User: What is the target, and where does the binder sit?

Advisor: It is a helicase-associated domain-containing protein from Streptomycetaceae. The site combines an N-terminal strand with neighbouring helices that carry both hydrophobic and acidic side chains.

User: Here is the target: MVYCIEKLGRGSGAFERGVAALAQYKNRASSLTAPRSHVEHLEDRTEVKLGVFLSNTKSRRAKLTEDKLQALADLGLHWP

And here is the starting nanobody, numbered sequentially along its chain: DVQLVESGGGLVHPGGSLRLSCAASGRTSSLKYMGWFRQAPGKDREFVAAIRLKYGLTYYADSVQGRFTISRDNDKNSVYLQMNSLKPEDTAVYYCAASTKYSIPGYDFPADYWGRGTQVTVSS

Computed backbone of the complex, before any changes:
């Protein structure tokens, strides 16, 4: 089973861009670990601060909706 | 009470392309993902592709990876399957599927709703 990202639709927000960046990074690097300073460049030239996204998402994990948690879990991201 | 209606099936030569559409109606706001399954005569139904409607994460069976592309149009409550480089083994009835569940387990993609199917035939 392969994870890819379909083009983001109208109204895409910061979390959606973060998920897209994480999926792209995982497919390229085979890793969910990125330095805090890492910036991922999407196909539409959007820059996503993926390292910051990962850190902020971890900090806010108790407030994430189930949809967000499941999207991250699909990519293999979870915290003990 | 979600209804799924497939279209776009047909007969095509090997190497050809088809685009399947699935329109969802009814209580579509509860749907978390949509996808495609197929069933060839005498075989079990098998997973083809799925997409998370909100985040656009896509999933493909290994047998179609690189040839098929799933996409969505949330404004039309629709998903599409672009099928390229078709082979005779792609011949099947293709079913649209949808789910209100958050998880997408592997091969046994748990769907709550199913379309009636559309025939795809790849033959010389």
């Amino acid at each position: 089973m392969v994870y890819c990202i379909e083009k983001l639709g109208r109204g895409s927000g910061a979390f959606e861009r973060g998920v897209a960046a994480l999926a792209q990074y995982k497919n390229r690097a085979s890793s969910l670990t990125a330095p805090r300073s890492h910036v991922e460049h999407l196909e539409d030239r959007t820059e996503v601060k993926l390292g910051v996204f990962l850190s902020n998402t971890k900090s806010r994990r108790a407030k994430l909706t189930e949809d967000k948690l499941q999207a991250l879990a699909d990519l293999g991201l979870h915290w003990p | 009470d979600v209804q799924l209606v497939e279209s776009g099936g047909g007969l095509v030569h090997p190497g050809g392309s088809l685009r399947l559409s699935c329109a969802a109606s009814g209580r579509t706001s509860s749907l978390k993902y949509m996808g495609w399954f197929r069933q060839a005569p005498g075989k079990d139904r098998e997973f083809v592709a799925a997409i998370r409607l909100k985040y656009g994460l896509t999933y493909y069976a290994d047998s179609v990876q690189g040839r098929f592309t799933i996409s969505r149009d949330n404004d039309k409550n629709s998903v599409y399957l672009q099928m390229n480089s078709l082979k005779p083994e792609d011949t099947a009835v293709y079913y649209c599927a949808a789910s209100t569940k958050y998880s997408i387990p592997g091969y046994d993609f748990p769907a709550d709703y199913w379309g009636r199917g559309t025939q795809v035939t790849v033959s010389s």

How do they meet?

Advisor: All structures and binding effects here are computed, not measured. The binder's CDR2 dominates: G56 and T58 form backbone hydrogen bonds with target E6 and C4, Y55 and L57 lie against the helices, and R52 and Y59 engage target D74. In CDR3, Y102 rests on target E66, D67 and Q70.

User: Each step mutates the best design so far. What do Y55L and T58N do to the starting binder?

Advisor: The pair is predicted to be damaging and is dropped. Binder Y55 covers target F15, E16, D67, K68 and A71, while T58 pairs with the strand. Leucine offers less surface and asparagine suits strands less well, but the variant cannot be placed reliably, so either explanation is tentative.

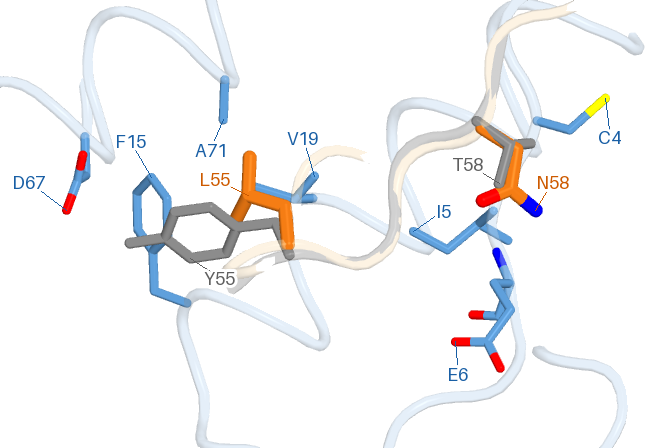
Y55L and T58N laid onto the earlier pose, with old side chains gray, new ones orange, and target residues including C4, F15 and D67 blue. In every panel, a dashed line is a polar contact in that particular model; the text goes by what most predictions agree on, which may be fewer bonds.

User: What about I51V?

Advisor: This mutation is predicted to be advantageous and is kept. In CDR2, I51 leans on target E6, whereas valine hardly reaches it. Binder F47, Y60 and R72 gain contacts with target M1, C4 and E6, respectively, so the smaller residue may let the framework settle closer.

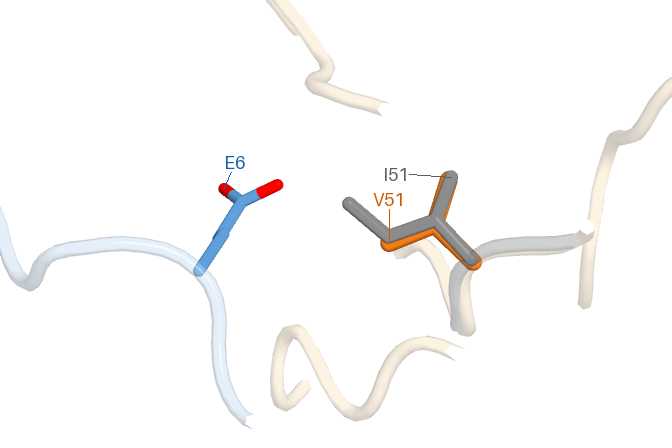
I51V beside target E6.

User: And T58I?

Advisor: It is predicted to be damaging, so threonine stays. Binder T58 hydrogen-bonds to the backbone of target C4 and touches E6. Isoleucine lacks the hydroxyl, which may matter in this background, though no dependable binding arrangement emerges to show it.

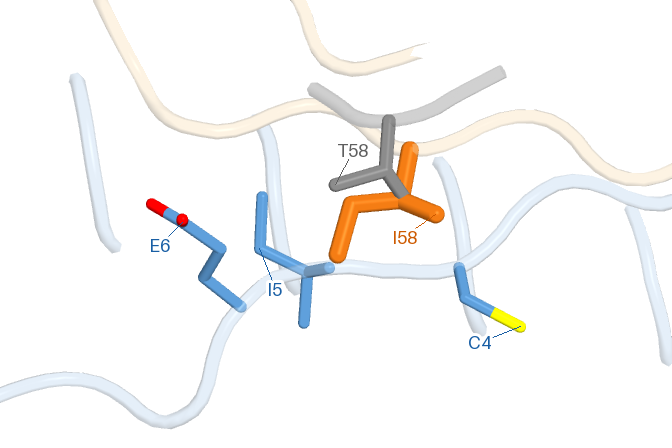
T58I near target C4, I5 and E6.

User: How does Y59R fare?

Advisor: Arginine is predicted to be damaging here and is not adopted. Binder Y59 lies against target Y3 and hydrogen-bonds to D74. Arginine could in principle pair with that acid, but the variant's position is uncertain, leaving the result unexplained.

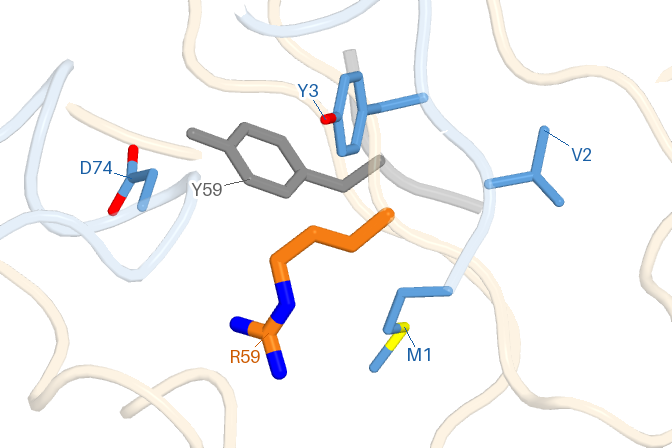
Y59R with target M1, V2, Y3 and D74.

User: What happens with I104G in CDR3?

Advisor: The step is predicted to be advantageous, and G104 carries forward. Isoleucine has no lasting target contact, while glycine grazes target Q70 and D74. Binder R52 gains contact with target A71, although T58 loses its packing against target C4. Removing bulk may help the loop approach the helix.

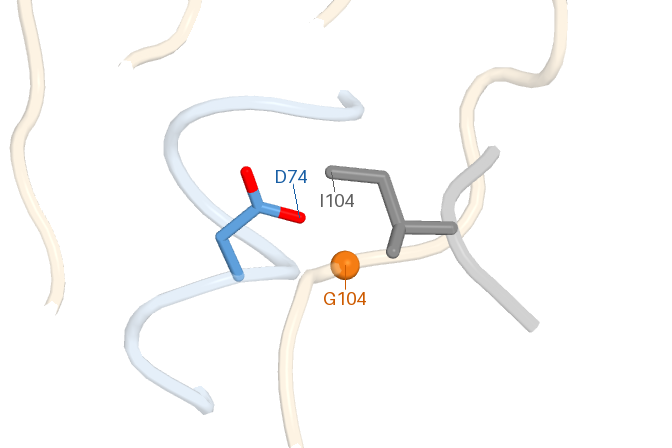
I104G near target D74.

User: What about R52L, Y55F, T58I and P105S together?

Advisor: They are predicted to be advantageous, and all four join the best design so far. Binder L52 gives up arginine's salt bridge to target D74 but still touches A71. F55 keeps tyrosine's partners and adds target A71, while I58 retains the backbone bond to target C4 and packs against it. In CDR3, S105 and S103 gain backbone hydrogen bonds to target Q70.

This step alone cannot assign credit. Given the earlier T58I result, that mutation's effect may depend on its neighbours or be outweighed by them.

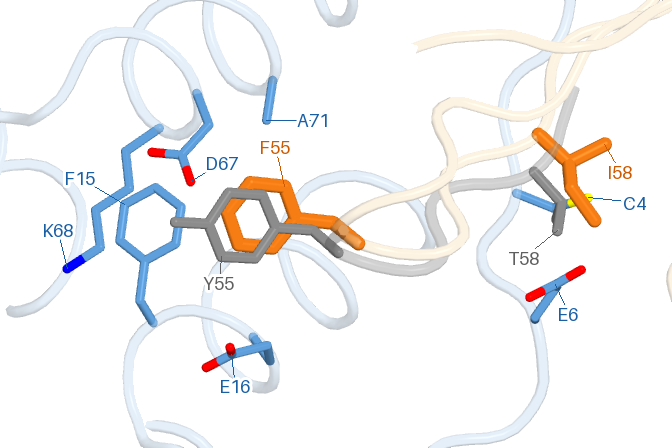
Y55F and T58I among target C4, E6, F15, D67 and A71.

User: And S103Y?

Advisor: Tyrosine is predicted to be damaging, so serine remains. The backbone bond to target Q70 survives, but serine's side-chain bond goes, as does the bond from binder S105. Binder Y33 gains a bond to Q70, while R72 loses its salt bridge to target E6. The ring may crowd the loop.

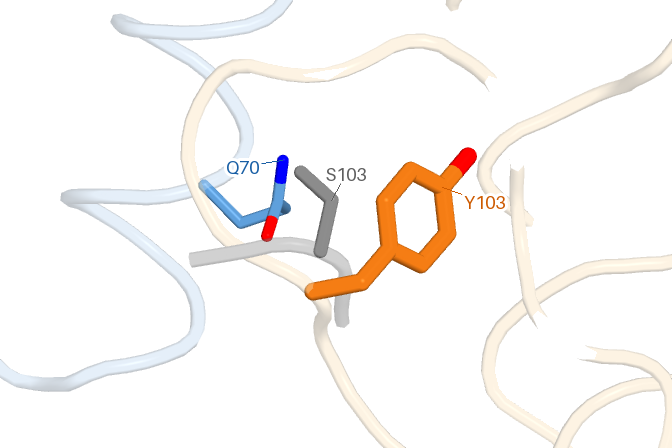
S103Y beside target Q70.

User: What do I58P and Y107K do?

Advisor: They are predicted to be damaging and are discarded. Binder I58 pairs with target C4, and Y107 in CDR3 touches target M1 and D74; neither replacement holds a contact. The binder shifts, and G56 loses its bond to target E6. Proline has no backbone NH, so it plausibly disrupts strand pairing, though Y107K may contribute.

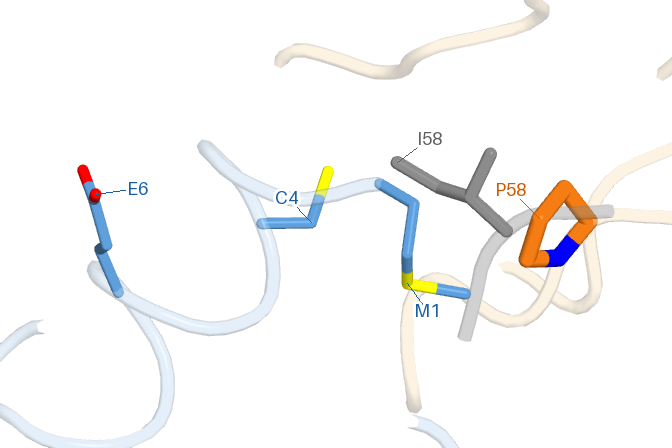
I58P near target M1, C4 and E6.

User: How about Y33N, G56A, Y59S and Y107D?

Advisor: This set is predicted to be severely damaging, and none is kept. The three binder tyrosines, including Y33 in CDR1, all touch target D74, and G56 bonds to target E6. The variant has no convincing placement. Lost ring surface, an added acid near D74 or strain at the glycine could each matter.

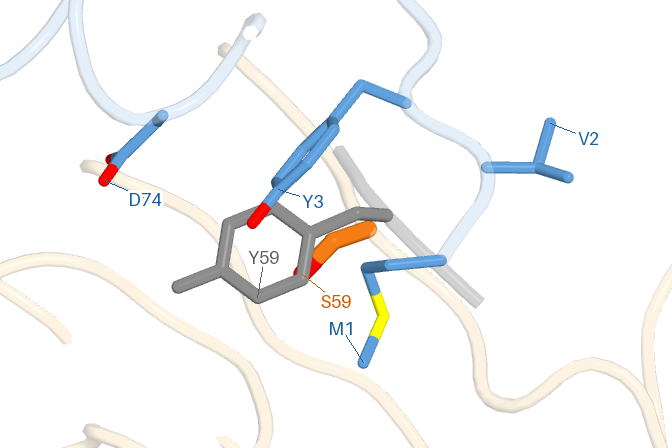
Y59S with target M1, V2, Y3 and D74.

User: And G104A with Y107N?

Advisor: The effect is predicted to be severely damaging, so both are rejected. The backbone bond from binder G104 to target Q70 disappears, along with bonds to Q70 from S103 and S105. N107 only brushes target Y3, abandoning M1 and D74. The loop may need a shape that favors glycine, but this step does not separate the mutations.

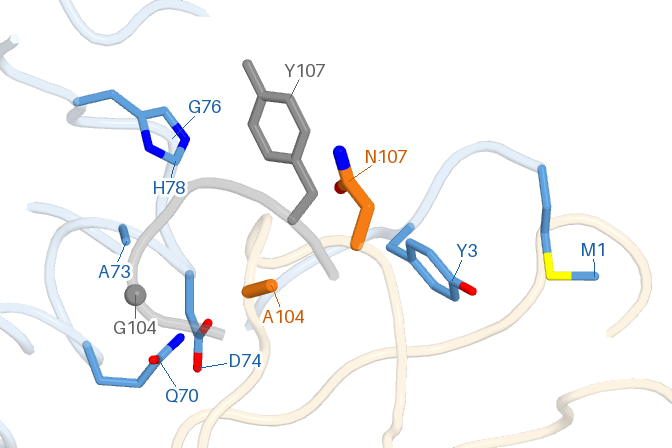
G104A and Y107N near target M1, Y3, Q70 and D74.

User: What does the reversal L52R do?

Advisor: Restoring arginine is predicted to be damaging, so leucine stays. Leucine touches just target A71, whereas arginine also bonds to the D67 backbone, lies against Q70 and forms a salt bridge with D74. However, binder S103 and S105 lose bonds to Q70, and L57 leaves target I5. Arginine's extra contacts seem to come at its neighbours' expense.

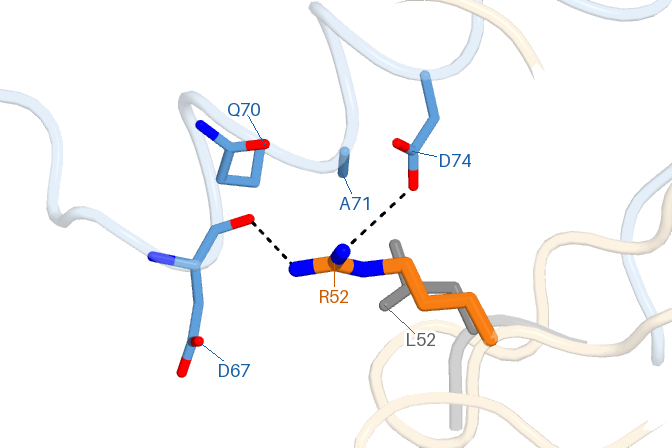
L52R among target D67, Q70, A71 and D74.

User: What about F55Y, S105P and Y107T?

Advisor: Together they are predicted to be damaging and are set aside. Binder Y55 gains a hydrogen bond to target D67 but loses K68. P105 trades a bond to target Q70 for contact with D74, and T107 keeps only a faint touch on target M1. The binder moves and loses the bond from G56 to target E6, which may outweigh the gains.

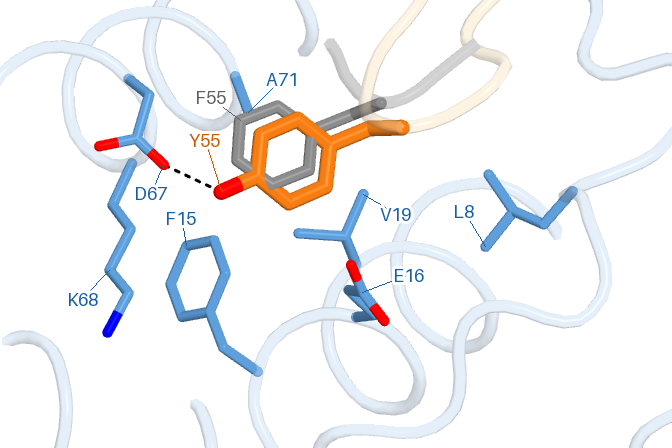
F55Y with target F15, E16, D67, K68 and A71.

User: How do L57Q and Y102W fare?

Advisor: This step is predicted to be severely damaging and is not retained. Binder L57 sits against target I5 and L75, and Y102 against target E66, D67 and Q70. The variant's contacts cannot be established. Polar glutamine may suit the hydrophobic patch poorly, or tryptophan may be too large.

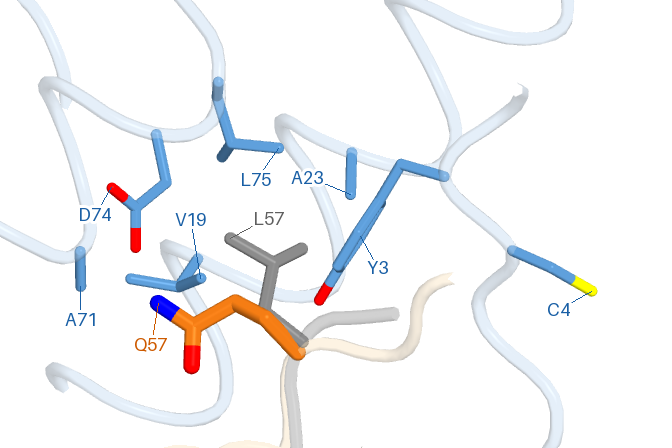
L57Q near target V19, A23, A71 and L75.

User: And V51Y, S103K and S105T?

Advisor: The combination is predicted to be damaging, leaving the best design so far unchanged. Binder K103 swaps a side-chain bond to target Q70 for a salt bridge with D74, T105 moves from target Q70 to H78, and Y51 loses valine's light touch on target E6. Binder Y60 and D62 lose hydrogen bonds to target V2 and M1, suggesting a cost along the strand.

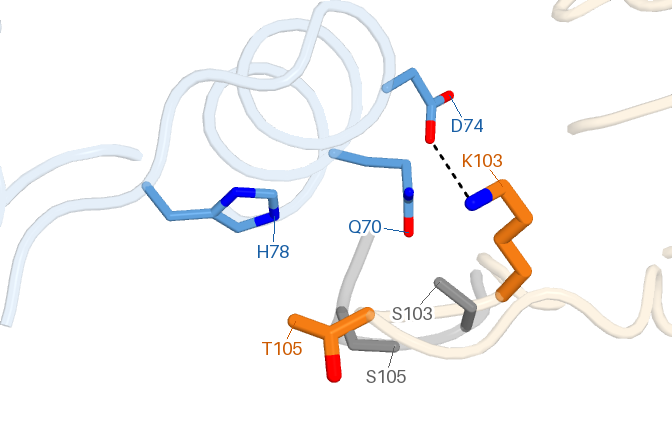
S103K and S105T beside target Q70, D74 and H78.

User: What happens with Y33F, F55Y, Y59W and S103G?

Advisor: These are predicted to be severely damaging, and all are dropped. They remove the binder hydroxyls at 33 and 103, where hydrogen bonds reach target D74 and Q70, and enlarge the residues facing target F15 and Y3. Without a trustworthy model of the complex, the cause stays open.

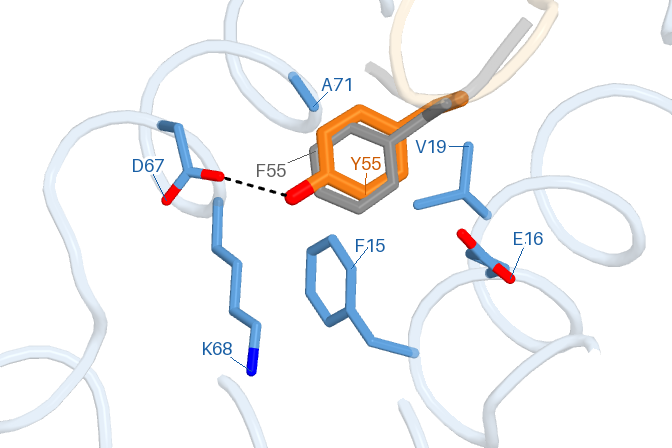
F55Y near target F15, V19, D67 and A71.

User: What about Y33H with Y59R?

Advisor: The pair is predicted to be advantageous and carries forward. Binder H33 keeps a hydrogen bond to target D74 and adds contact with Q70, while R59 preserves tyrosine's contacts with target M1, Y3 and D74. Binder L52 also reaches Q70, and Y107 leaves D74. Positive charge may suit this acidic spot, but Y59R alone is predicted to be damaging in the earlier background, so context appears to matter.

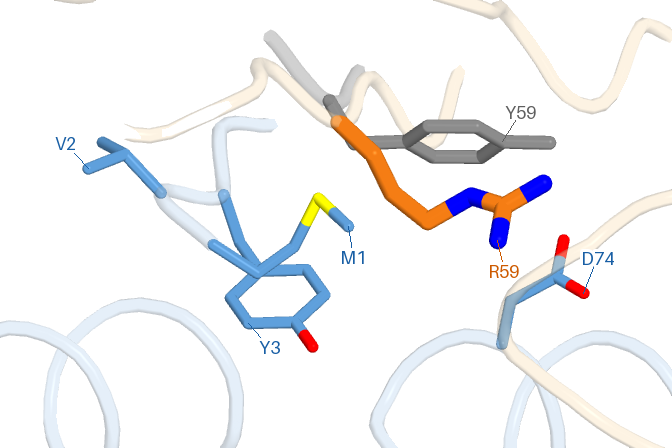
Y59R beside target M1, V2, Y3 and D74.

User: And V51I, S103G and Y107H?

Advisor: They are predicted to be tolerated, with essentially no change, and are not adopted. Binder I51 presses more fully on target E6, and G103 keeps only the backbone bond to target Q70. H107 meets target M1, where tyrosine merely skims Y3, K26 and A73. Binder R59 gains a salt bridge with target D74. Gains and losses may cancel.

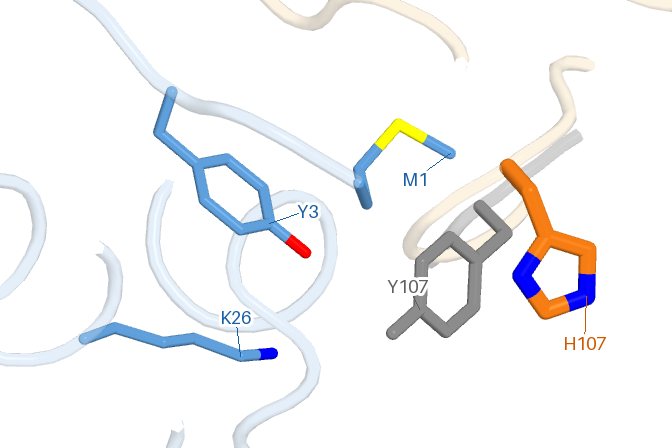
Y107H near target M1, Y3 and K26.

User: What about S103G, S105P and Y107H?

Advisor: This combination is predicted to be advantageous and is kept. Binder G103 retains its backbone bond to target Q70, and H107 replaces tyrosine's glancing contacts with another. P105 rests on target H78, which serine scarcely reaches, and R59 again forms the salt bridge with target D74. The previous step shares S103G and Y107H, so the difference points to adding P105, keeping V51, or both.

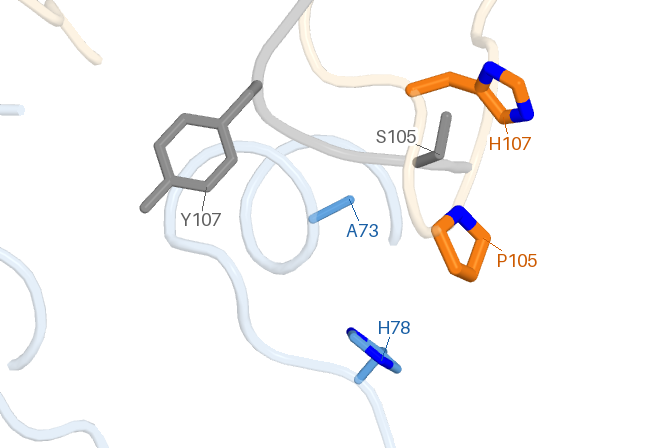
Y107H and S105P near target A73 and H78, with the old binder laid onto the new pose.

User: Which design is best overall?

Advisor: The one from that step: DVQLVESGGGLVHPGGSLRLSCAASGRTSSLKHMGWFRQAPGKDREFVAAVLLKFGLIRYADSVQGRFTISRDNDKNSVYLQMNSLKPEDTAVYYCAASTKYGGPGHDFPADYWGRGTQVTVSS

It carries Y33H, I51V, R52L, Y55F, T58I, Y59R, S103G, I104G and Y107H, with position 105 back to proline. Against the start, the whole set is predicted to be strongly advantageous, and its interface is modelled with confidence.

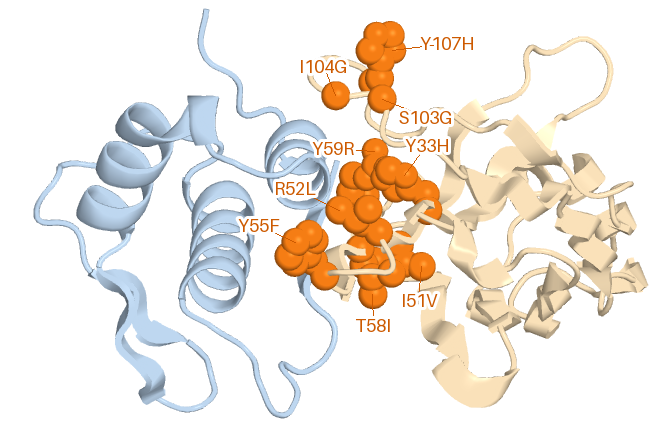
The final complex, with the target pale blue, the binder pale orange and side chains that differ from the start as orange spheres.

User: What does this target want from a binder?

Advisor: The predictions favor backbone pairing from binder G56, I58 and Y60 to target E6, C4 and V2. Beside it, they favor hydrophobic side chains around target A71: leucine at 52, an aromatic ring at 55 and leucine at 57. Target D74 takes polar partners, H33 and R59, supported as a pair. Target Q70 is met by Y102 and the CDR3 backbone, with small residues favored at 103 and 104.

They argue against bulk at 103 and 104, and against arginine at 52 once CDR3 bonds to target Q70. Proline at 58 and a polar residue at 57 also look unfavorable, although both appear only alongside other mutations. A new salt bridge is not favored when it costs hydrogen bonds to the target's strand or Q70.